The target is programmed cell death protein 5 from Paramecium, or possibly one domain of it. The site ran along a helical stretch from Gln11 to Gln32, and took in a second helical patch from Cys61 to Gln66 and the loop from Gly67 to Gln72. Every structure and binding effect described here was predicted by a model, and none should be taken as an experimental result.

Target sequence: MDQLDQKQLEQLKQQQAQKEQMEEIKKSILTQILTPEAKQRLANIKLVKPEKAELIEVQLCQWAKQGKITNQLSEDELIKLLEAAEGQKKQETKVTFQRRKLSSDDDDDI

The starting design was an 84-residue minibinder that met the target with three helices and the loop between the second and third. All mutations were in this binder, and each design was built from the running best and compared with it.

Starting sequence: SSESDEEAYERWFFRFFDENPDFFERLKRLYERLRNQDVDGLSDEQREQKEEFLDFFKDFLEFQEKYYDKYLRRKREREEEESQ

Predicted starting complex, target first:
């Protein structure tokens, strides 16, 4: 039975701390751009389809940074966004938080 | 009626900042906390992910700051008018 040494445990704690801090920031951004009802819906979807919810979260955060969201998104608007994502060509998009160039949506793969 | 994206964004932000007065300062504290995190235990990939996220978040903060500064100016002007 292998046990983590103290150095490995400290590295795991740092990795977890980074993940938690980035999630806290994303949640703060989402609180600004989603109504409470939409935020609850997205949280529920994350329990069932976590990868899909994360892609939507990243897209929402990028739109907020670009100034493309001019009103809080309602639950209905979020549902329409989710339905549009299911209706698109199934492409996996590697989503990054870079602003160097616009990524093509045609590369979505599911 | 058609409203410019700038005017709509400004109106929404002012309402949001009225309802959430500490929001922008909290975002700045979260940014500084992540930026100051010790990276010795992170892989090269995690360090790169952190740098990309920090670049994104810095741009987001700068965009937010533009509207927060306008909000503070308008709020100060309103308070001065009420005091006179």
């Amino acid at each position: 039975m292998d046990q983590l040494d103290q150095k490995q445990l400290e590295q795991l704690k740092q990795q977890q701390a980074q993940k938690e801090q980035m999630e806290e920031i994303k949640k703060s951004i989402l609180t600004q751009i989603l109504t409470p009802e939409a935020k609850q819906r997205l949280a529920n979807i994350k329990l069932v389809k976590p990868e899909k919810a994360e892609l939507i979260e990243v897209q929402l955060c990028q739109w907020a940074k670009q100034g493309k969201i001019t009103n809080q998104l309602s639950e209905d608007e979020l549902i329409k966004l989710l339905e549009a994502a299911e209706g698109q060509k199934k492409q996996e998009t590697k989503v990054t938080f870079q602003r160097r160039k616009l990524s093509s949506d045609d590369d979505d793969d599911i | 009626s058609s409203e410019s994206d700038e005017e709509a964004y400004e109106r929404w932000f002012f309402r949001f900042f009225d309802e959430n007065p500490d929001f922008f300062e909290r975002l700045k504290r979260l940014y500084e906390r992540l930026r100051n995190q010790d990276v010795d235990g992170l892989s090269d990939e995690q360090r790169e992910q952190k740098e990309e996220f920090l670049d994104f978040f810095k741009d987001f903060l700068e965009f937010q700051e533009k509207y927060y500064d306008k909000y503070l100016r308008r709020k100060r002007e309103r308070e001065e008018e009420e005091s006179q």

The first design changed phenylalanine 23 to tyrosine and was favored by the calculation. In the binder's second helix, the phenylalanine had rested against the target's Ser28 and Gln32. Tyrosine kept that packing and added a hydrogen bond to the Ser28 backbone, a plausible benefit of putting a hydroxyl on a ring that already fitted. The binder's Trp12 lost contact with the target's Ile69, but Tyr23 was carried forward.

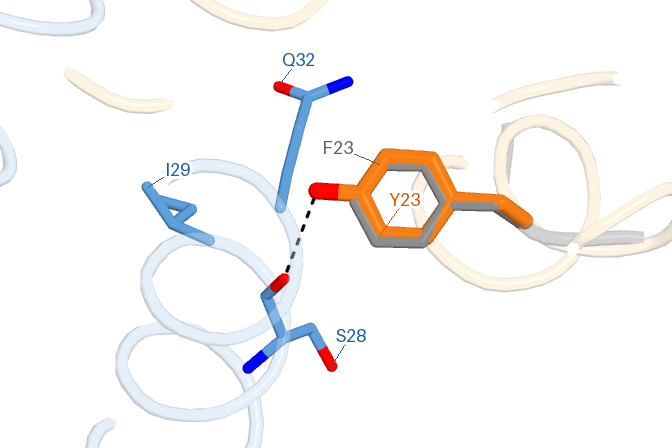
Phenylalanine 23 to tyrosine beside Ser28, Ile29 and Gln32, with the old side chain in gray, the new one in orange and target residues in blue. Here and below, any dashes link polar atoms that lie close in one sampled model; the text counts only contacts that most of the models share.

Aspartate 5 to glutamine, phenylalanine 13 to serine and leucine 34 to serine came together, and the calculation favored the combination. In the first helix, Gln5 began to brush the target's loop at Gly67, Lys68 and Thr70, while Ser13 gave up a faint contact with Gln32. In the second, Ser34 lay against the target's Gln21, where leucine had made a backbone hydrogen bond while also packing on Ile25. Several other contacts disappeared, so the gain had no obvious source. All three mutations joined the running best.

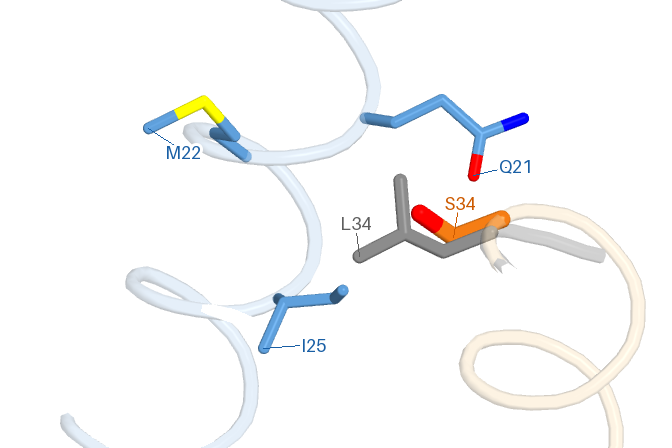
Leucine 34 to serine near the target's Gln21, Met22 and Ile25.

A design combining leucine 54 to arginine, phenylalanine 56 to methionine and phenylalanine 60 to leucine, all in the third helix, was strongly disfavored. Phe56 had spread across the target's Cys61, Gln62, Lys65 and Phe97, whereas methionine reached only Cys61. Leu60 kept the old partners, Ile29, Ala64 and Lys65, and Arg54 lost a marginal contact with Ile25. The shrunken footprint at 56 was a likely contributor, though the mutations were not separated.

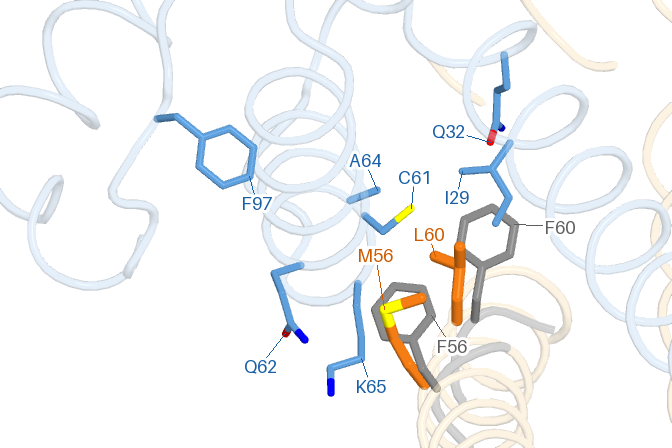
Phenylalanine 56 to methionine and phenylalanine 60 to leucine, with the target's Ile29, Cys61, Gln62, Ala64, Lys65 and Phe97.

The calculation also heavily disfavored phenylalanine 16 to leucine with phenylalanine 53 to glycine and aspartate 55 to asparagine. The model could no longer place the binder reliably. Previously, Phe16 had leaned on the target's Gln32 and Phe53 had covered Met22, Ile25 and Phe97, while Asp55 had no consistent partner. Glycine both removes a hydrophobic side chain and tends to destabilize a helix, which made position 53 the natural suspect.

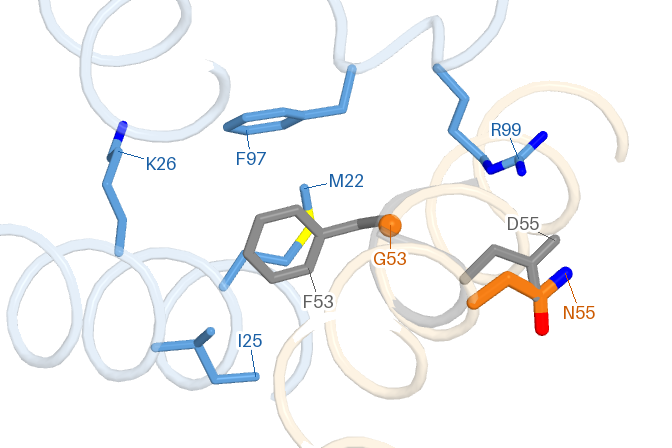
Phenylalanine 53 to glycine and aspartate 55 to asparagine, laid onto the earlier pose near the target's Met22, Ile25, Lys26 and Phe97.

Phenylalanine 56 to threonine, made alone, was disfavored by a wide margin. The short side chain held on to the target's Lys65 but lost Cys61, Gln62 and Phe97. Threonine probably had too little reach and nonpolar surface to stand in for the ring.

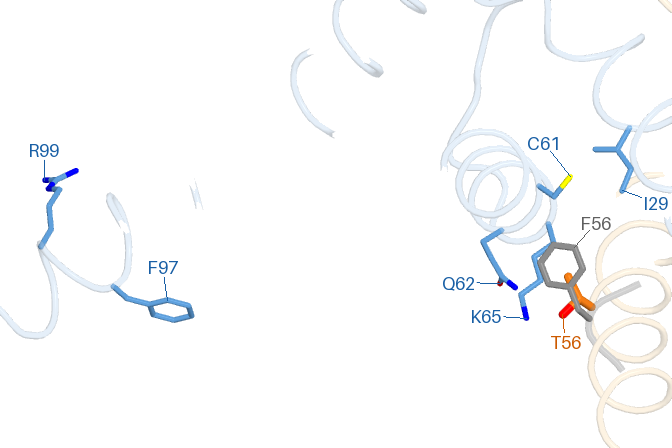
Phenylalanine 56 to threonine among the target's Cys61, Gln62, Lys65 and Phe97.

Changing tyrosine 9 to threonine was strongly disfavored. This first-helix residue had packed against Thr70 in the target's loop, and threonine traded that for a hydrogen bond to the Gly67 backbone. The new bond apparently could not make up for the loss of a large aromatic surface.

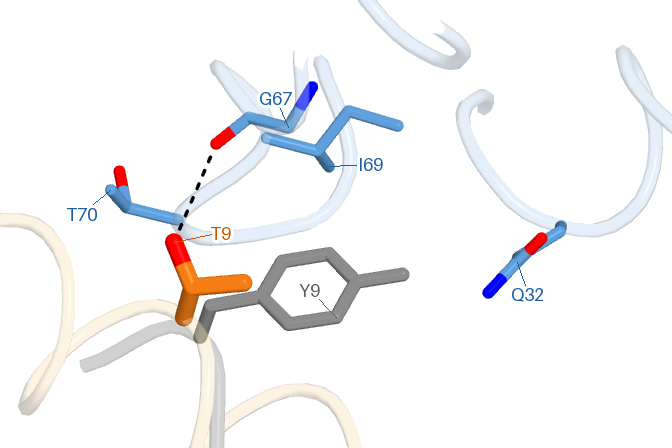
Tyrosine 9 to threonine beside the target's Gly67, Ile69 and Thr70.

Valine 39 to tyrosine left the calculation essentially indifferent. Valine, in the binder's loop, had only grazed the target's Gln14, and tyrosine found no lasting partner. The extra bulk seemed to have nothing to act on, and the running best kept valine.

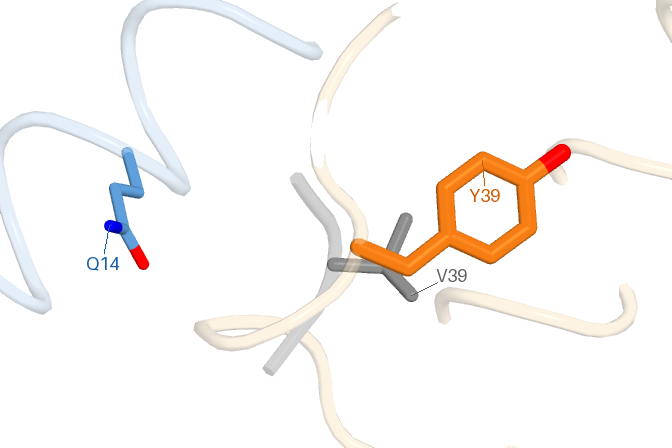
Valine 39 to tyrosine near the target's Gln14.

With phenylalanine 56 to leucine, the design was sharply disfavored. No dependable pose emerged, so there were no new contacts to compare with the ring's hold on the target's Cys61, Gln62, Lys65 and Phe97. Since leucine is also hydrophobic, the result suggested that size or flatness mattered here too.

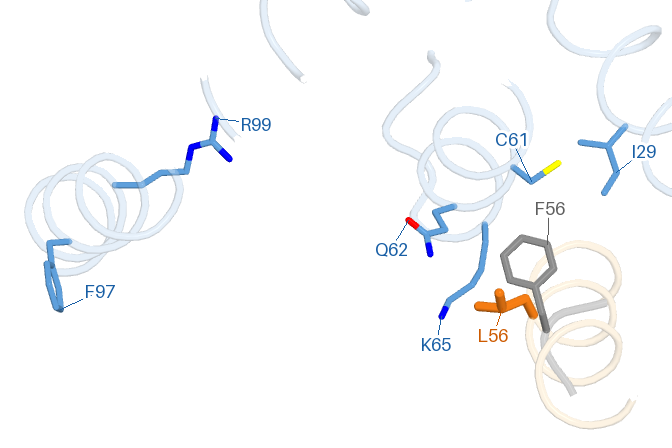
Phenylalanine 56 to leucine, with the target's Cys61, Gln62, Lys65 and Phe97.

The calculation strongly disfavored leucine 27 to arginine. Leucine, in the second helix, had only skimmed the target's Ser28. Arginine packed against it and hydrogen bonded to both its backbone and Gln32. However, the binder's Tyr23 stopped packing on Gln32, and its Ala8 came away from Thr70. The long, charged side chain may have won its bonds by disturbing a better arrangement.

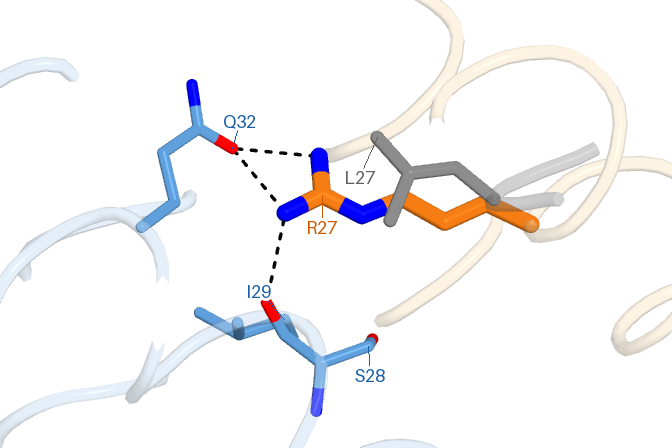
Leucine 27 to arginine facing the target's Ser28, Ile29 and Gln32.

Alanine 8 to glutamate, phenylalanine 56 to tyrosine and phenylalanine 60 to leucine were heavily disfavored as a set. Glu8 still met the target's Thr70, and Leu60 still met Ile29, Ala64 and Lys65. Tyr56 packed on Cys61 and Gln62 and hydrogen bonded to their backbones, but lost Lys65 and Phe97. Its hydroxyl may have pulled the ring out of place, although either accompanying mutation could have been responsible.

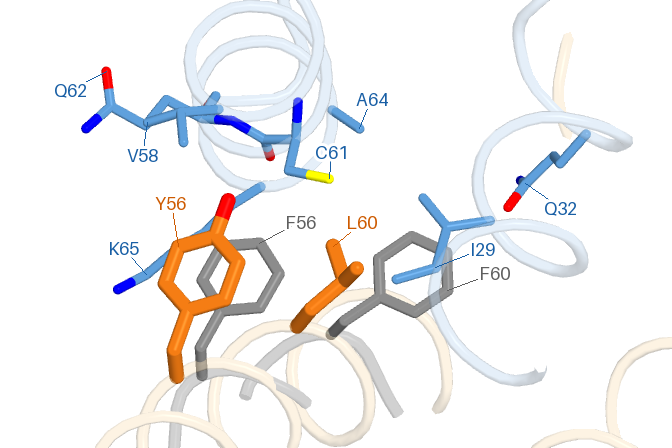
Phenylalanine 56 to tyrosine and phenylalanine 60 to leucine near the target's Ile29, Cys61, Gln62, Ala64 and Lys65.

Another design brought together leucine 30 to methionine, aspartate 38 to lysine and leucine 42 to methionine, and was strongly disfavored. Met30, in the second helix, preserved the packing on the target's Glu24 and Ile25, and Lys38 grazed Gln14 as aspartate had. The clearest change was at loop position 42, where leucine had nestled among the target's Gln14, Gln15 and Gln18 and methionine retained only Gln18. That loss could have contributed.

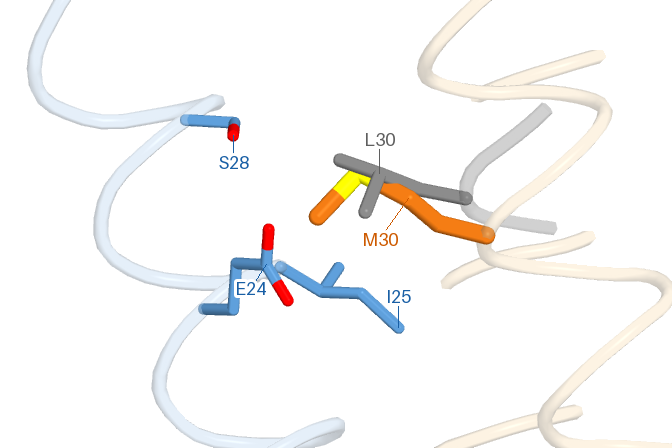
Leucine 30 to methionine beside the target's Glu24, Ile25 and Ser28.

Tyrosine 23 to histidine was disfavored by a large margin. The smaller ring still lay against the target's Ser28 and Gln32, but hydrogen bonded to Gln32 in place of the Ser28 backbone. Because phenylalanine had also done less well than tyrosine, this position appeared to suit a six-membered ring with a hydroxyl able to reach that backbone.

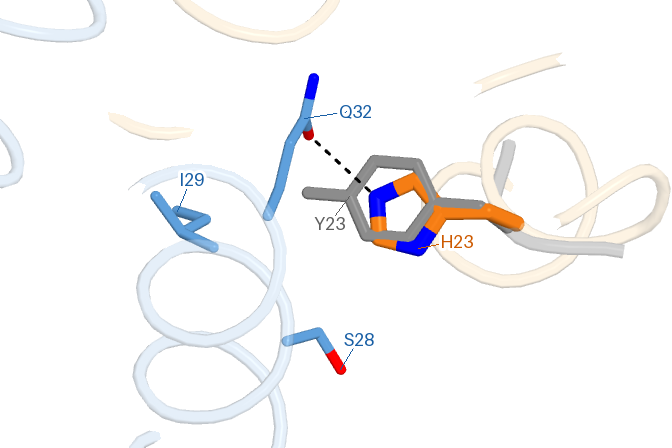
Tyrosine 23 to histidine with the target's Ser28, Ile29 and Gln32.

The calculation heavily disfavored the trio of phenylalanine 16 to methionine, glutamate 52 to methionine and aspartate 59 to alanine. The binder's placement became too uncertain to read. Phe16 had packed on the target's Gln32, Glu52 had brushed Phe97, and Asp59, in the third helix, had formed salt bridges with Lys65 and Arg99. Alanine cannot pair with those positive charges, but losing the ring at 16 was another possible cause.

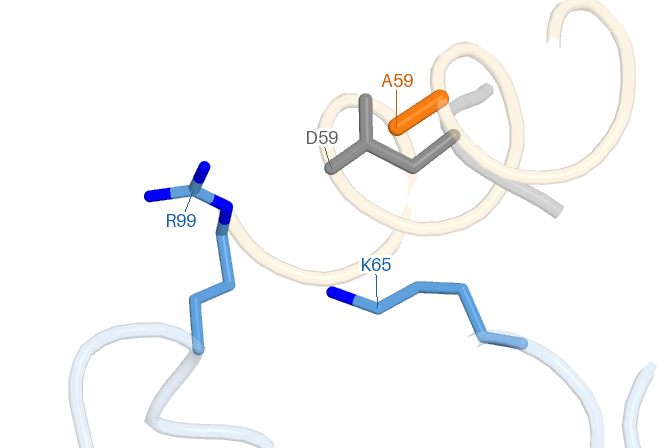
Aspartate 59 to alanine, laid onto the earlier pose beside the target's Lys65 and Arg99.

Glutamine 46 to serine was neither favored nor disfavored. Near the start of the third helix, serine gave up packing on the target's Gln15 but preserved a backbone hydrogen bond to Gln18. The glutamine side chain therefore seemed to add little, although it stayed in the running best.

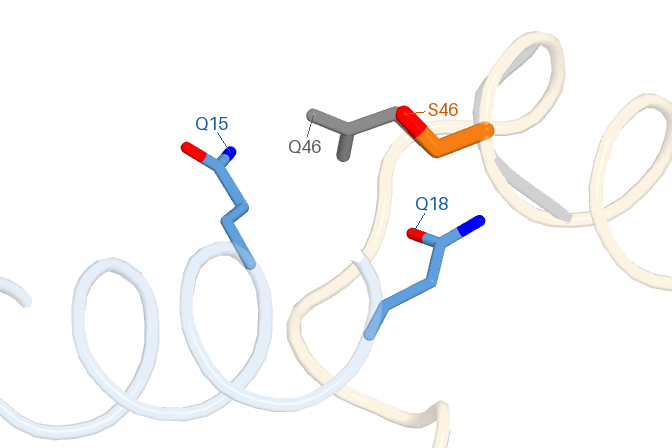
Glutamine 46 to serine near the target's Gln15 and Gln18.

Alanine 8 to leucine likewise made no real difference to the calculation. Both residues rested on the target's Thr70, and the larger one found no further partner, so alanine remained. The binder's Ser34 lost its packing on Gln21 in this design and the previous one, which suggested that the contact was dispensable.

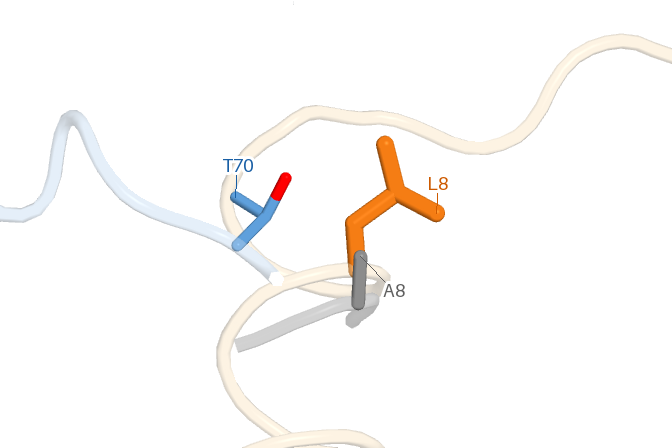
Alanine 8 to leucine against the target's Thr70.

Leucine 42 to glutamine was strongly disfavored. Where leucine had packed on the target's Gln14, Gln15 and Gln18, glutamine made only glancing contact with the latter two. The binder's Gly41 also lost its backbone hydrogen bond to Gln14, and its Gln46 left Gln15. Glutamines have polar tips but nonpolar stems, and a compact, branched leucine probably fitted among the target's stems in a way that steadied the whole loop.

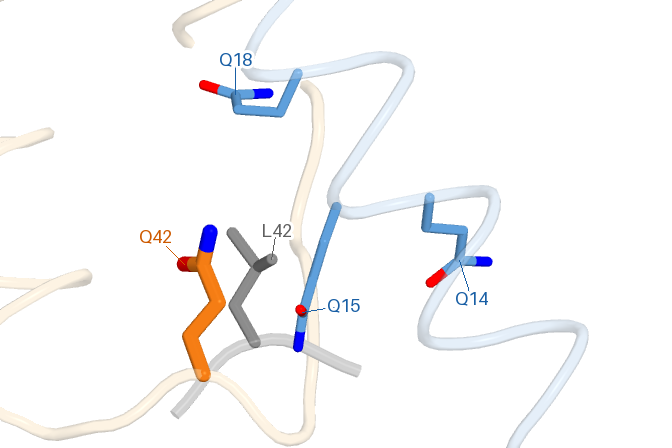
Leucine 42 to glutamine among the target's Gln14, Gln15 and Gln18.

Phenylalanine 17 to glutamine, glutamine 37 to arginine and glutamine 46 to proline were together sharply disfavored by the calculation. The binder shifted on the target. Gln17 lost a faint contact with the target's Gln32, and Arg37, in the loop, exchanged packing on Ala17 for light touches from Gln14 to Gln21. Pro46 lost both Gln15 and the backbone bond to Gln18. Serine had been tolerated there, so proline's rigid backbone was a reasonable suspect, though not an isolated one.

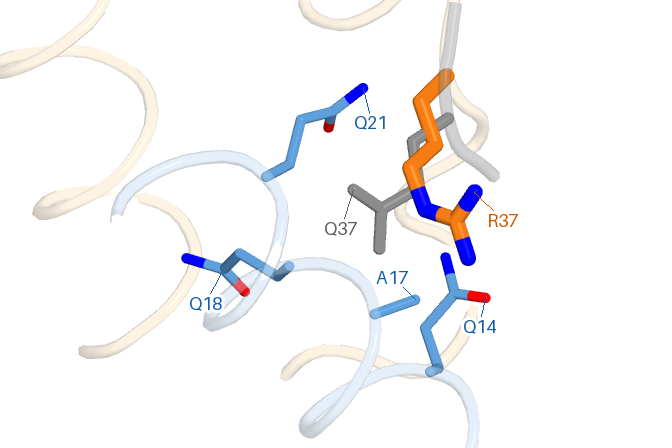
Glutamine 37 to arginine near the target's Gln14, Ala17, Gln18 and Gln21.

The calculation favored tryptophan 12 to phenylalanine. In the first helix, the smaller ring let go of the target's Ile33 while keeping Gln32, Thr70, Asn71 and Gln72. It may have sat more comfortably between the target's helix and loop, but the contacts alone did not explain the gain. This design became the running best.

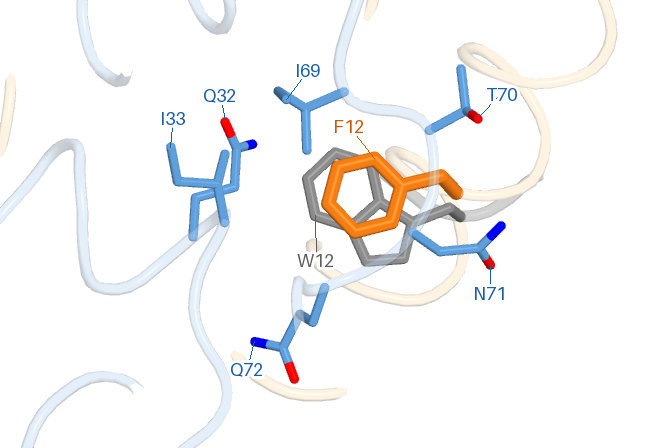
Tryptophan 12 to phenylalanine with the target's Gln32, Ile33, Thr70, Asn71 and Gln72.

Phenylalanine 56 to leucine, tried again with Phe12 in place, was disfavored, though less severely than before. Leucine packed on the target's Cys61 and Gln62 but missed Lys65, which the ring had also covered. Once more, the smaller side chain seemed unable to span the patch.

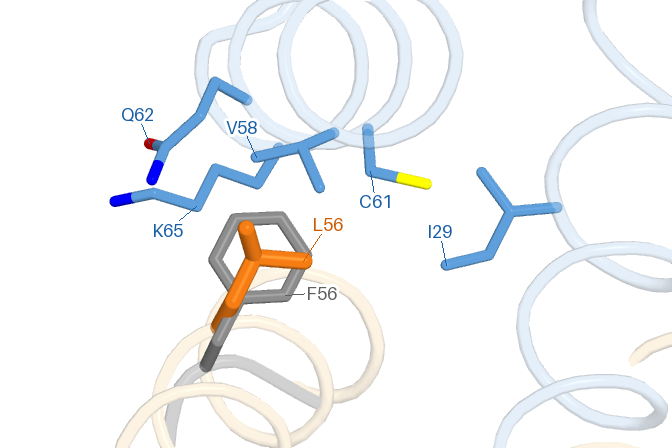
Phenylalanine 56 to leucine near the target's Cys61, Gln62 and Lys65.

The best design overall was therefore the one that introduced Phe12, also carrying Gln5, Ser13, Tyr23 and Ser34. The calculation strongly favored it over the start, and its interface was predicted with confidence.

Final sequence: SSESQEEAYERFSFRFFDENPDYFERLKRLYERSRNQDVDGLSDEQREQKEEFLDFFKDFLEFQEKYYDKYLRRKREREEEESQ

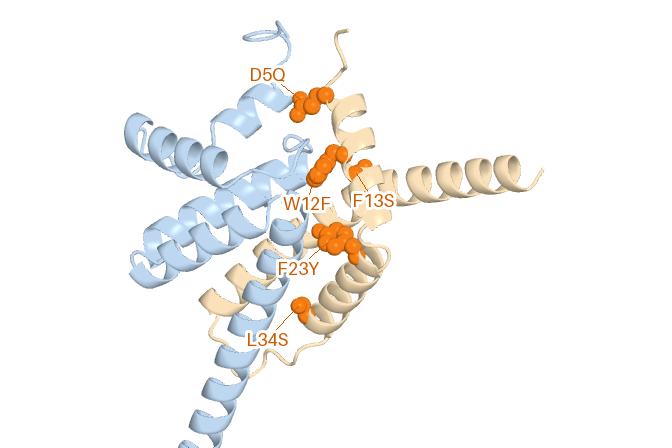
The final complex, with the target in pale blue, the binder in pale orange and side chains that differ from the start as orange spheres.

For this target, the predictions favored a binder with well-fitted aromatic rings. Single mutations supported phenylalanine at 56 across the target's Cys61, Gln62 and Lys65, tyrosine at 23 bonding to the Ser28 backbone, tyrosine over threonine at 9 beside the target's loop, and phenylalanine over tryptophan at 12. They also supported a nonpolar leucine at 42 among the target's glutamines.

The rest of the modelled interface included the binder's Phe53, Phe57 and Phe60 over the target's Met22, Ile25 and Ile29, Phe16 against Gln32, and Leu30 against Glu24 and Ile25. Salt bridges joined the binder's Arg33 to Glu24 and its Asp59 to Lys65. None of these positions was tested alone, so the case for them was weaker. Positions 8, 39 and 46 each tolerated a substitution without benefit.

The predictions argued against smaller side chains at 9, 23 and 56, glutamine at 42 and arginine at 27, and more tentatively against glycine or proline in the third helix. A new hydrogen bond was favored when it came on top of existing packing, as with Tyr23, and repeatedly failed to rescue designs that had given packing up.